A binder for this site has to satisfy two kinds of chemistry at once. The surface, mostly strands and loops, mixes leucine, proline, valine and tryptophan, which favor nonpolar cover, with polar groups that need new partners when water is displaced. The target is a peptidase A2 domain-containing protein from the Patescibacteria group, possibly just one domain of it, and the binder is a nanobody. All structures and binding outcomes here are computed predictions, and none has been measured.

Target sequence: MKFPYLKQPNLLNPQQPWISRPIIPIRISHKNNSLNISALIDSGADFCLFHSEIGRRLDIEIEKGKTLKFFGIEGSPINAHLHLVKIQVIDIDHSVTIPIAFTESPGVVAILGQLGFFDNFRIKFEKDRNIIEVTPVKRK

Starting nanobody: QVQLVESGGGLVQAGGSLRLSCAASGSIFGIDYMGWYRQAPGKQRELVAAILKSGSTHYADSVKGRFTLSRDNAKNTVYLQMNSLKPEDTAVYYCNVGTLAAYWGQGTQVTVSS

In silico complex, binder last:
């Protein structure tokens, strides 16, 4: 499935008012609750890392998940709680249950990282063509 | 929890005007801008206008001079005034907030007849 990059305001440089990011639409589910969000595909992230408010909207008891501590790119500590969450990339009829780390860190919104997301999807980035190709992969 | 409520869409003749609203409520995290995207049938979703936390506004070239974005900070609401509407403006209009665009509104249909 092919998705365009999402054009967003460039918050750092008004002279270049737009920036395109590899942000794709997903549906996330836990038990009987679901939510449609946009999430950044980040091959440099070890984990899928979402803000805890997203987890609370799914009625996830965040603090009951396994506690993780790791460091962001600036060396700041990030505390998170791990939960299994079902995800579906919109327009792909394929769902997977993956570990998502939930954090209260104010700089985190929704990041799809190596563990879980890249384990289940092949990603081709063609920024010059405004194309992100997402393909489910079968393990074995 | 974040809720985005969009309103003001509808059917209008070419040359007419519409005003869209997007009210954001609840526990809002990661909001550095509020903006509007639109998607016509068979086309990709495109950014129409955004207002940054600084108050700066940005517009797509196709709407500059016709559309005006304004913000009521007390209500966490943005308004998109759409004047001199053209059939090419026909689309579903989506409100979006946040630096990484996690949350979207449900969309409001704008239809411009010739």

Numbering runs sequentially along each chain rather than by an antibody scheme. Mutations are always in the binder, and each variant is made from and compared with the current lead, initially the starting nanobody.

## Variant 1: position 103

Y103K replaces a CDR3 tyrosine that rests against the target's Arg57. Swapping in lysine is predicted to leave a weaker binder. No reliable pose emerges, but trading a ring for a positive charge beside arginine plausibly introduces repulsion.

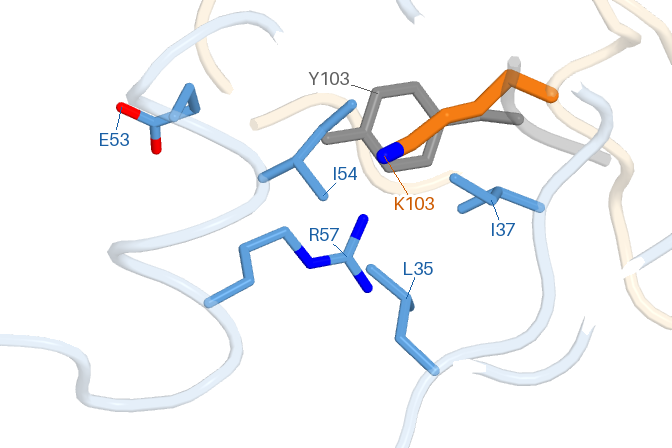
Y103K overlaid on the earlier pose near target Ile37 and Arg57, with the old side chain gray, the new one orange and target residues blue. Throughout, dashed lines are the polar contacts of just the one model drawn; the discussion ignores those that don't recur across predictions.

## Variant 2: all three CDRs

I28T, S56T, H58Y and A101I come together. Binder Ile28 and Ser56 have no steady contacts, His58 lies against target Pro17 and Trp18, and Ala101 grazes target Leu6, Gln8 and Ser38. The variant is predicted to bind worse. Its placement is uncertain, and no single mutation can be blamed.

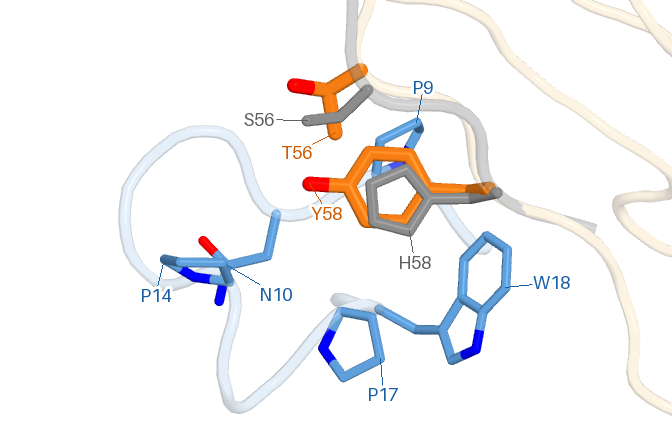
H58Y and S56T near target Pro17 and Trp18.

## Variant 3: CDR2 and CDR3

A50M and L52M change residues covering target Pro9 and, for Leu52, also Leu11. T99S alters a threonine that touches target Leu11 and hydrogen-bonds through its backbone to Gln8, while L100I reshapes the contact with target Val109. The predicted consequence for complex formation is a loss. The pose is unresolved, though these chemically mild changes may disturb a fit that depends on shape.

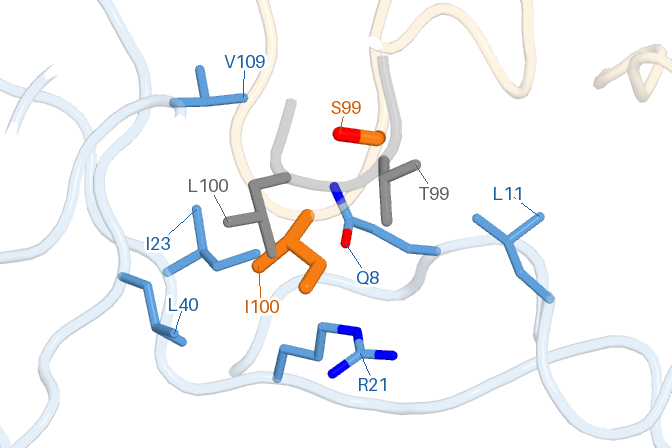
L100I and T99S near target Gln8, Leu11 and Val109.

## Variant 4: position 101

A101I alone enlarges the CDR3 alanine that brushes target Leu6, Gln8 and Ser38. The result is an about equally good binder in the prediction, and the lead stays. With no dependable pose, there is no evidence that the added bulk finds a useful contact.

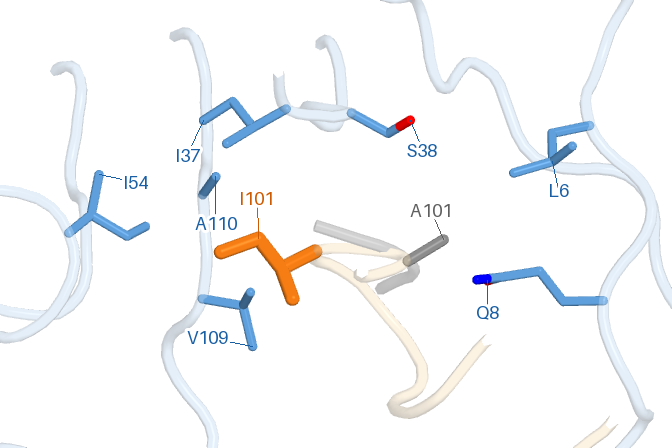
A101I near target Leu6, Gln8 and Ser38.

## Variant 5: position 33

Y33R removes a CDR1 tyrosine that hydrogen-bonds to target Gln8 and leans on Pro9. This variant is expected to bind worse. Its geometry is uncertain, but flexible, charged arginine probably substitutes poorly for a ring that covers proline while positioning a hydroxyl.

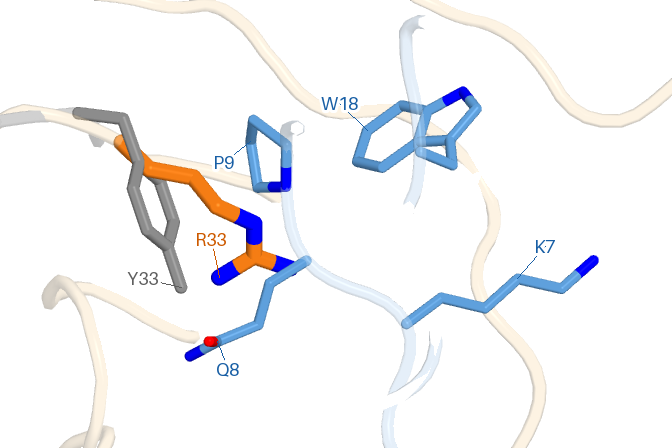
Y33R near target Gln8 and Pro9.

## Variant 6: position 29

F29E puts a carboxylate in place of the CDR1 phenylalanine touching target His51, Glu53 and Val109. The computed effect on binding is a gain, and this variant becomes the current lead. Glu29 has no steady partner, while binder Gln1 picks up target Glu53. A slight resettling of the binder may help, but the contacts do not really explain the gain.

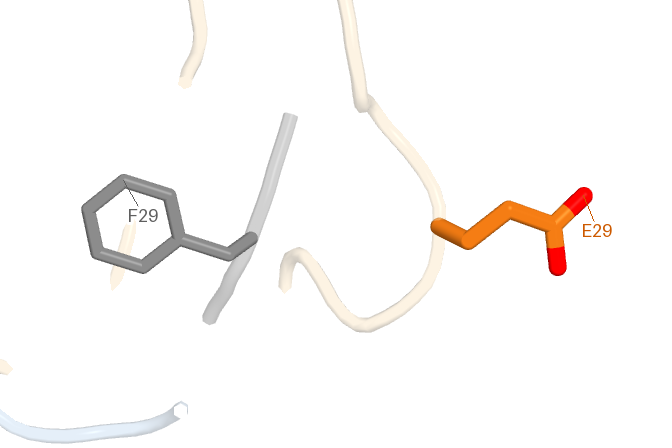
F29E, with the old binder overlaid on the new pose and no target residue near enough to draw.

## Variant 7: positions 50, 98, 100 and 103

A50G, G98T, L100M and Y103H are combined. In the lead, Ala50 meets target Pro9, Gly98 skims Gln8, Leu100 contacts Leu40 and Val109, and Tyr103 contacts Ile54 and Arg57. Swapping in all four is predicted to weaken binding. No firm pose results, though the smaller residues at 50 and 103 may give up useful cover.

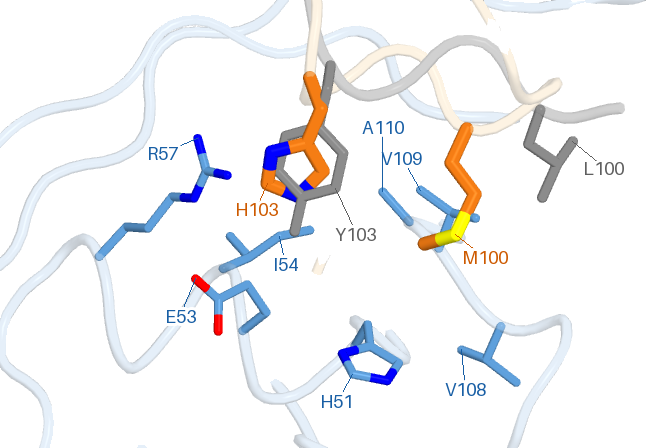
L100M and Y103H overlaid on the earlier pose near target Ile54, Arg57 and Val109.

## Variant 8: position 102

A102N changes a CDR3 alanine that touches target Val109 and shares a backbone-to-backbone hydrogen bond with Ser38. The variant binds worse in the model. Its pose is undetermined, but where two backbones approach this closely, a larger side chain may not fit.

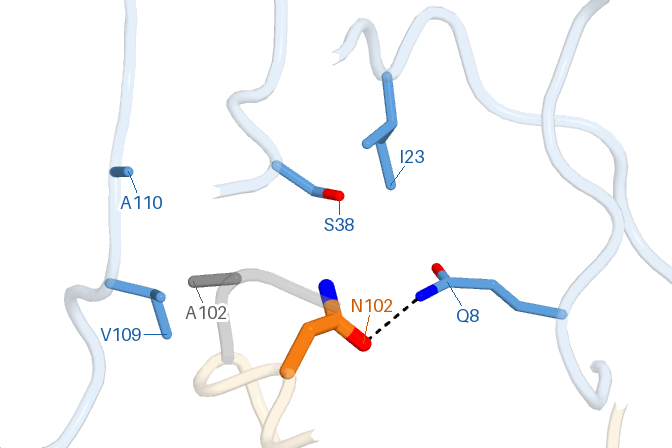
A102N near target Ser38 and Val109.

## Variant 9: positions 33, 52, 100 and 102

Y33Q and L52D alter the binder's contacts with target Gln8, Pro9 and Leu11. L100F and A102L enlarge residues touching target Val109, along with Leu40 and Ser38 respectively. The predicted consequence is a large loss, with no trustworthy pose. Charge against a nonpolar patch and crowding in CDR3 are both plausible causes.

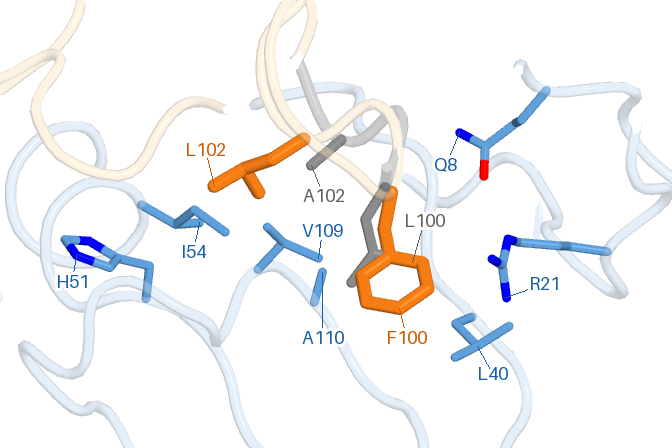
L100F and A102L near target Leu40 and Val109.

## Variant 10: position 58

H58R replaces the CDR2 histidine lying on target Pro17 and Trp18. Arginine is predicted to leave an about equally good binder, and the lead is unchanged. Arg58 touches the same residues, probably because its flat guanidinium and long stem can cover rings much as histidine does.

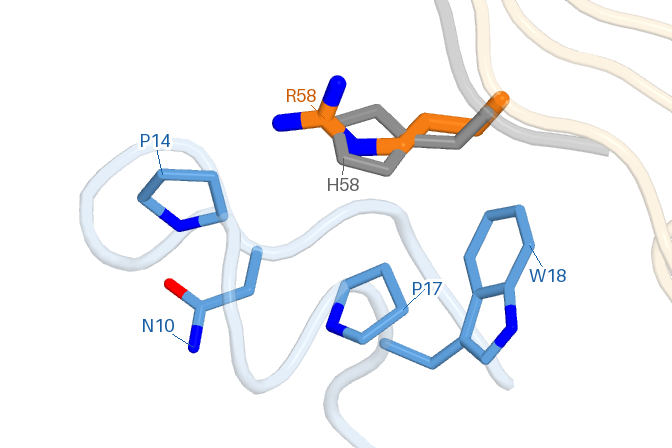
H58R near target Pro17 and Trp18.

## Variant 11: positions 32, 58, 99 and 102

H58R returns at target Pro17 and Trp18, joined by D32M, T99I and A102D. Binder Asp32 touches target Leu11, Thr99 bonds through its backbone to Gln8, and Ala102 meets Ser38 and Val109. This variant is expected to bind far worse and has no settled pose. Since H58R alone is neutral, suspicion falls on the others, including the charge placed beside target Val109.

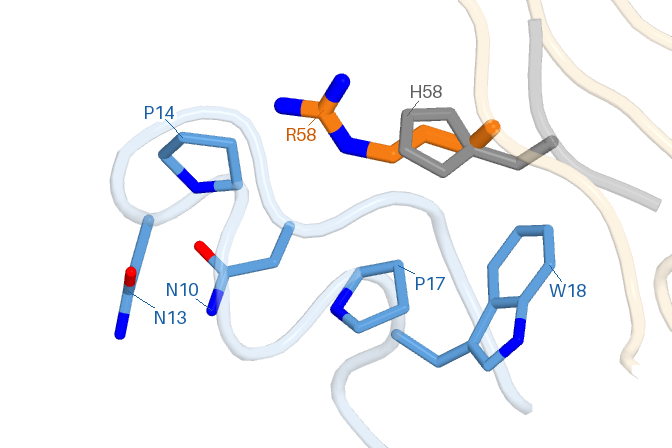
H58R near target Pro14, Pro17 and Trp18.

## Variant 12: positions 32, 98, 101 and 102

D32I changes the contact with target Leu11. G98L, A101R and A102L enlarge small CDR3 residues: the glycine grazes target Gln8, both alanines hydrogen-bond to Ser38 through their backbones, and Ala102 touches Val109. The computed effect is a large loss of binding. The pose is unclear, but the combined bulk may hold CDR3 away from the target.

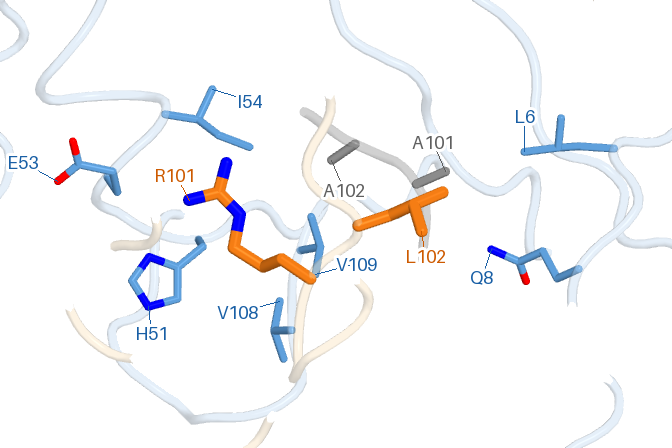
A101R and A102L overlaid on the earlier pose near target Leu6, Gln8 and Val109.

## Variant 13: position 100

L100G removes the CDR3 side chain that covers target Leu40 and Val109. Swapping in glycine leaves a weaker predicted binder. No convincing pose remains, and lost nonpolar contact or a looser loop could account for the decline.

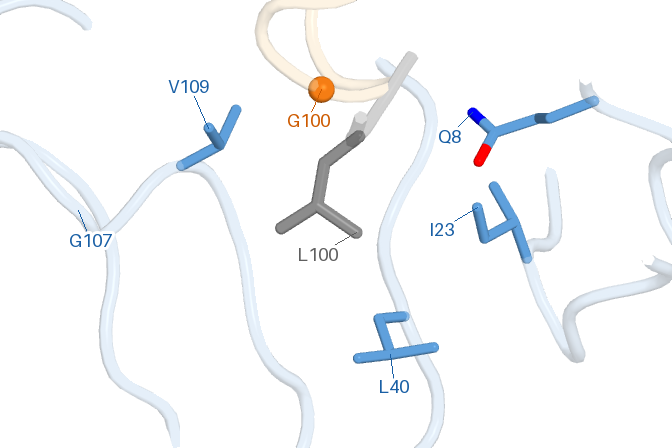
L100G near target Leu40 and Val109.

## Variant 14: positions 29, 58, 99 and 101

E29F restores phenylalanine where glutamate has no steady contact, and H58R changes the residue on target Pro17 and Trp18. T99Y and A101G replace residues whose backbones bond to target Gln8 and Ser38 respectively. The variant is predicted to bind far better and becomes the current lead, with all four mutations carried forward.

Binder Tyr99 lies against target Gln8, Leu11 and Arg21, while Gly101 lightly touches a broad patch including Ile23, Ser38 and Ala110. Binder Leu100 shifts its packing from target Val109 to Val108 and pairs with the Val109 backbone, and Ala102 loses its Val109 contact. Phe29 meets target His51 and Val109, and Arg58 keeps Trp18.

Plausibly, tyrosine supplies a broad contact face while glycine lets the loop settle close enough for backbone pairing. Neither is tested alone, but this reading fits the earlier results, in which arginine at 58 is neutral and phenylalanine at 29 fares worse than glutamate.

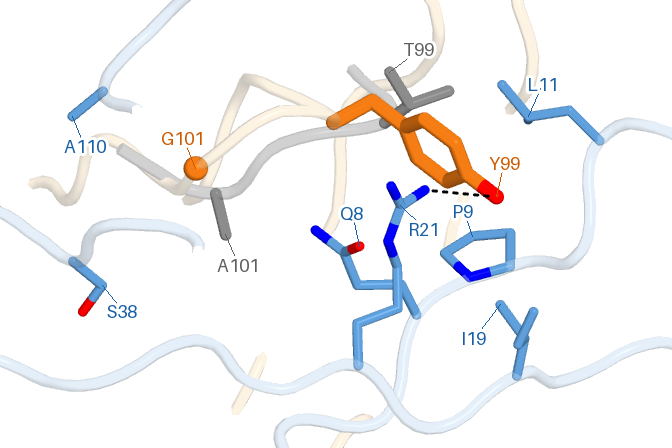
T99Y and A101G near target Gln8, Leu11, Arg21 and Ser38.

## Variant 15: positions 28, 58, 99 and 101

I28T changes a residue without steady contacts, and R58Y the one on target Trp18. Y99R removes the ring from target Gln8, Leu11 and Arg21, while G101A restores a methyl group near Ser38. The predicted consequence is a large loss.

Thr28 stays unengaged and Tyr58 covers target Pro17 and Trp18, but Arg99 makes only a backbone bond to Gln8, and Ala101 just brushes Leu6, Gln8 and Ser38. Binder Leu100 returns to packing against target Val109 and loses its backbone bond there, and Leu47 replaces Leu52 on target Pro9. This reversal in CDR3 supports a role for Tyr99 and Gly101 without separating them.

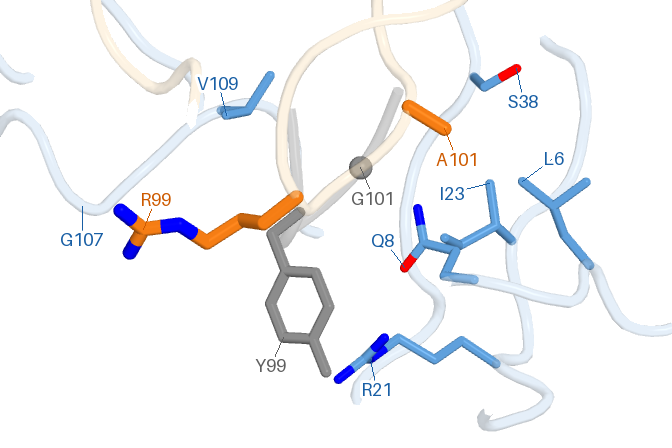
Y99R and G101A near target Gln8, Arg21 and Ser38.

## Variant 16: CDR1 and position 98

S27Q, D32N, Y33N and G98I are combined. Binder Ser27 skims target His51 and Glu53, Asp32 touches Leu11, Tyr33 engages Gln8 and Pro9, and Gly98 grazes Gln8 and Val109. These swaps are predicted to leave a far weaker binder. No clear pose is found, though losing the ring and crowding CDR3 are reasonable suspects.

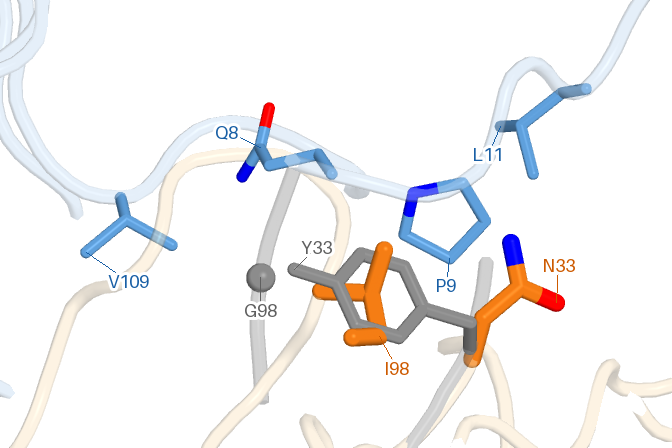
G98I and Y33N overlaid on the earlier pose near target Gln8, Pro9 and Val109.

## The resulting design

Variant 14 is the best overall, with far better predicted binding than the start and a moderately confident interface. With Phe29 restored, its net mutations are H58R, T99Y and A101G.

Final nanobody: QVQLVESGGGLVQAGGSLRLSCAASGSIFGIDYMGWYRQAPGKQRELVAAILKSGSTRYADSVKGRFTLSRDNAKNTVYLQMNSLKPEDTAVYYCNVGYLGAYWGQGTQVTVSS

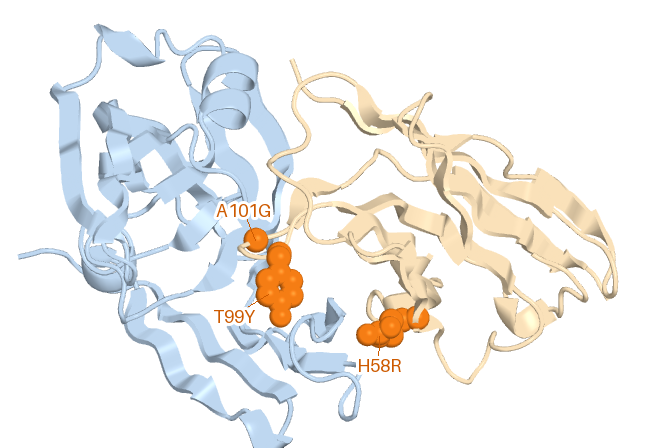
The final complex, with the target pale blue, the binder pale orange and side chains that differ from the start as orange spheres.

## What the target asks of a binder

The predictions favor a CDR3 that alternates large and small side chains. Aromatic Tyr99 covers target Gln8, Leu11 and Arg21. Nonpolar Leu100 contacts target Val108 and Ile111 and pairs with the backbone of Val109 and Ala110. Gly101 and Ala102 appear to permit close approach, with Ala102 bonding to target Ser38. The support for Tyr99 and Gly101 is joint.

Tyrosines are also favored at binder position 33, against target Gln8 and Pro9, and at 103, against Ile37 and Arg57. Binder Ala50 and Leu52 give target Pro9 nonpolar cover, and position 58 accepts histidine or arginine against Trp18. Framework Tyr37, Leu47 and Trp104, never varied, extend the interface over target Leu6, Lys7, Trp18 and Ser38. Position 29 shows no clear need for a ring.

The predictions disfavor replacing Tyr33 or Tyr103 with a positive charge, stripping Leu100 of its side chain, and enlarging Ala102. Bulk at position 98 is also suspect, although it is tested only alongside other mutations.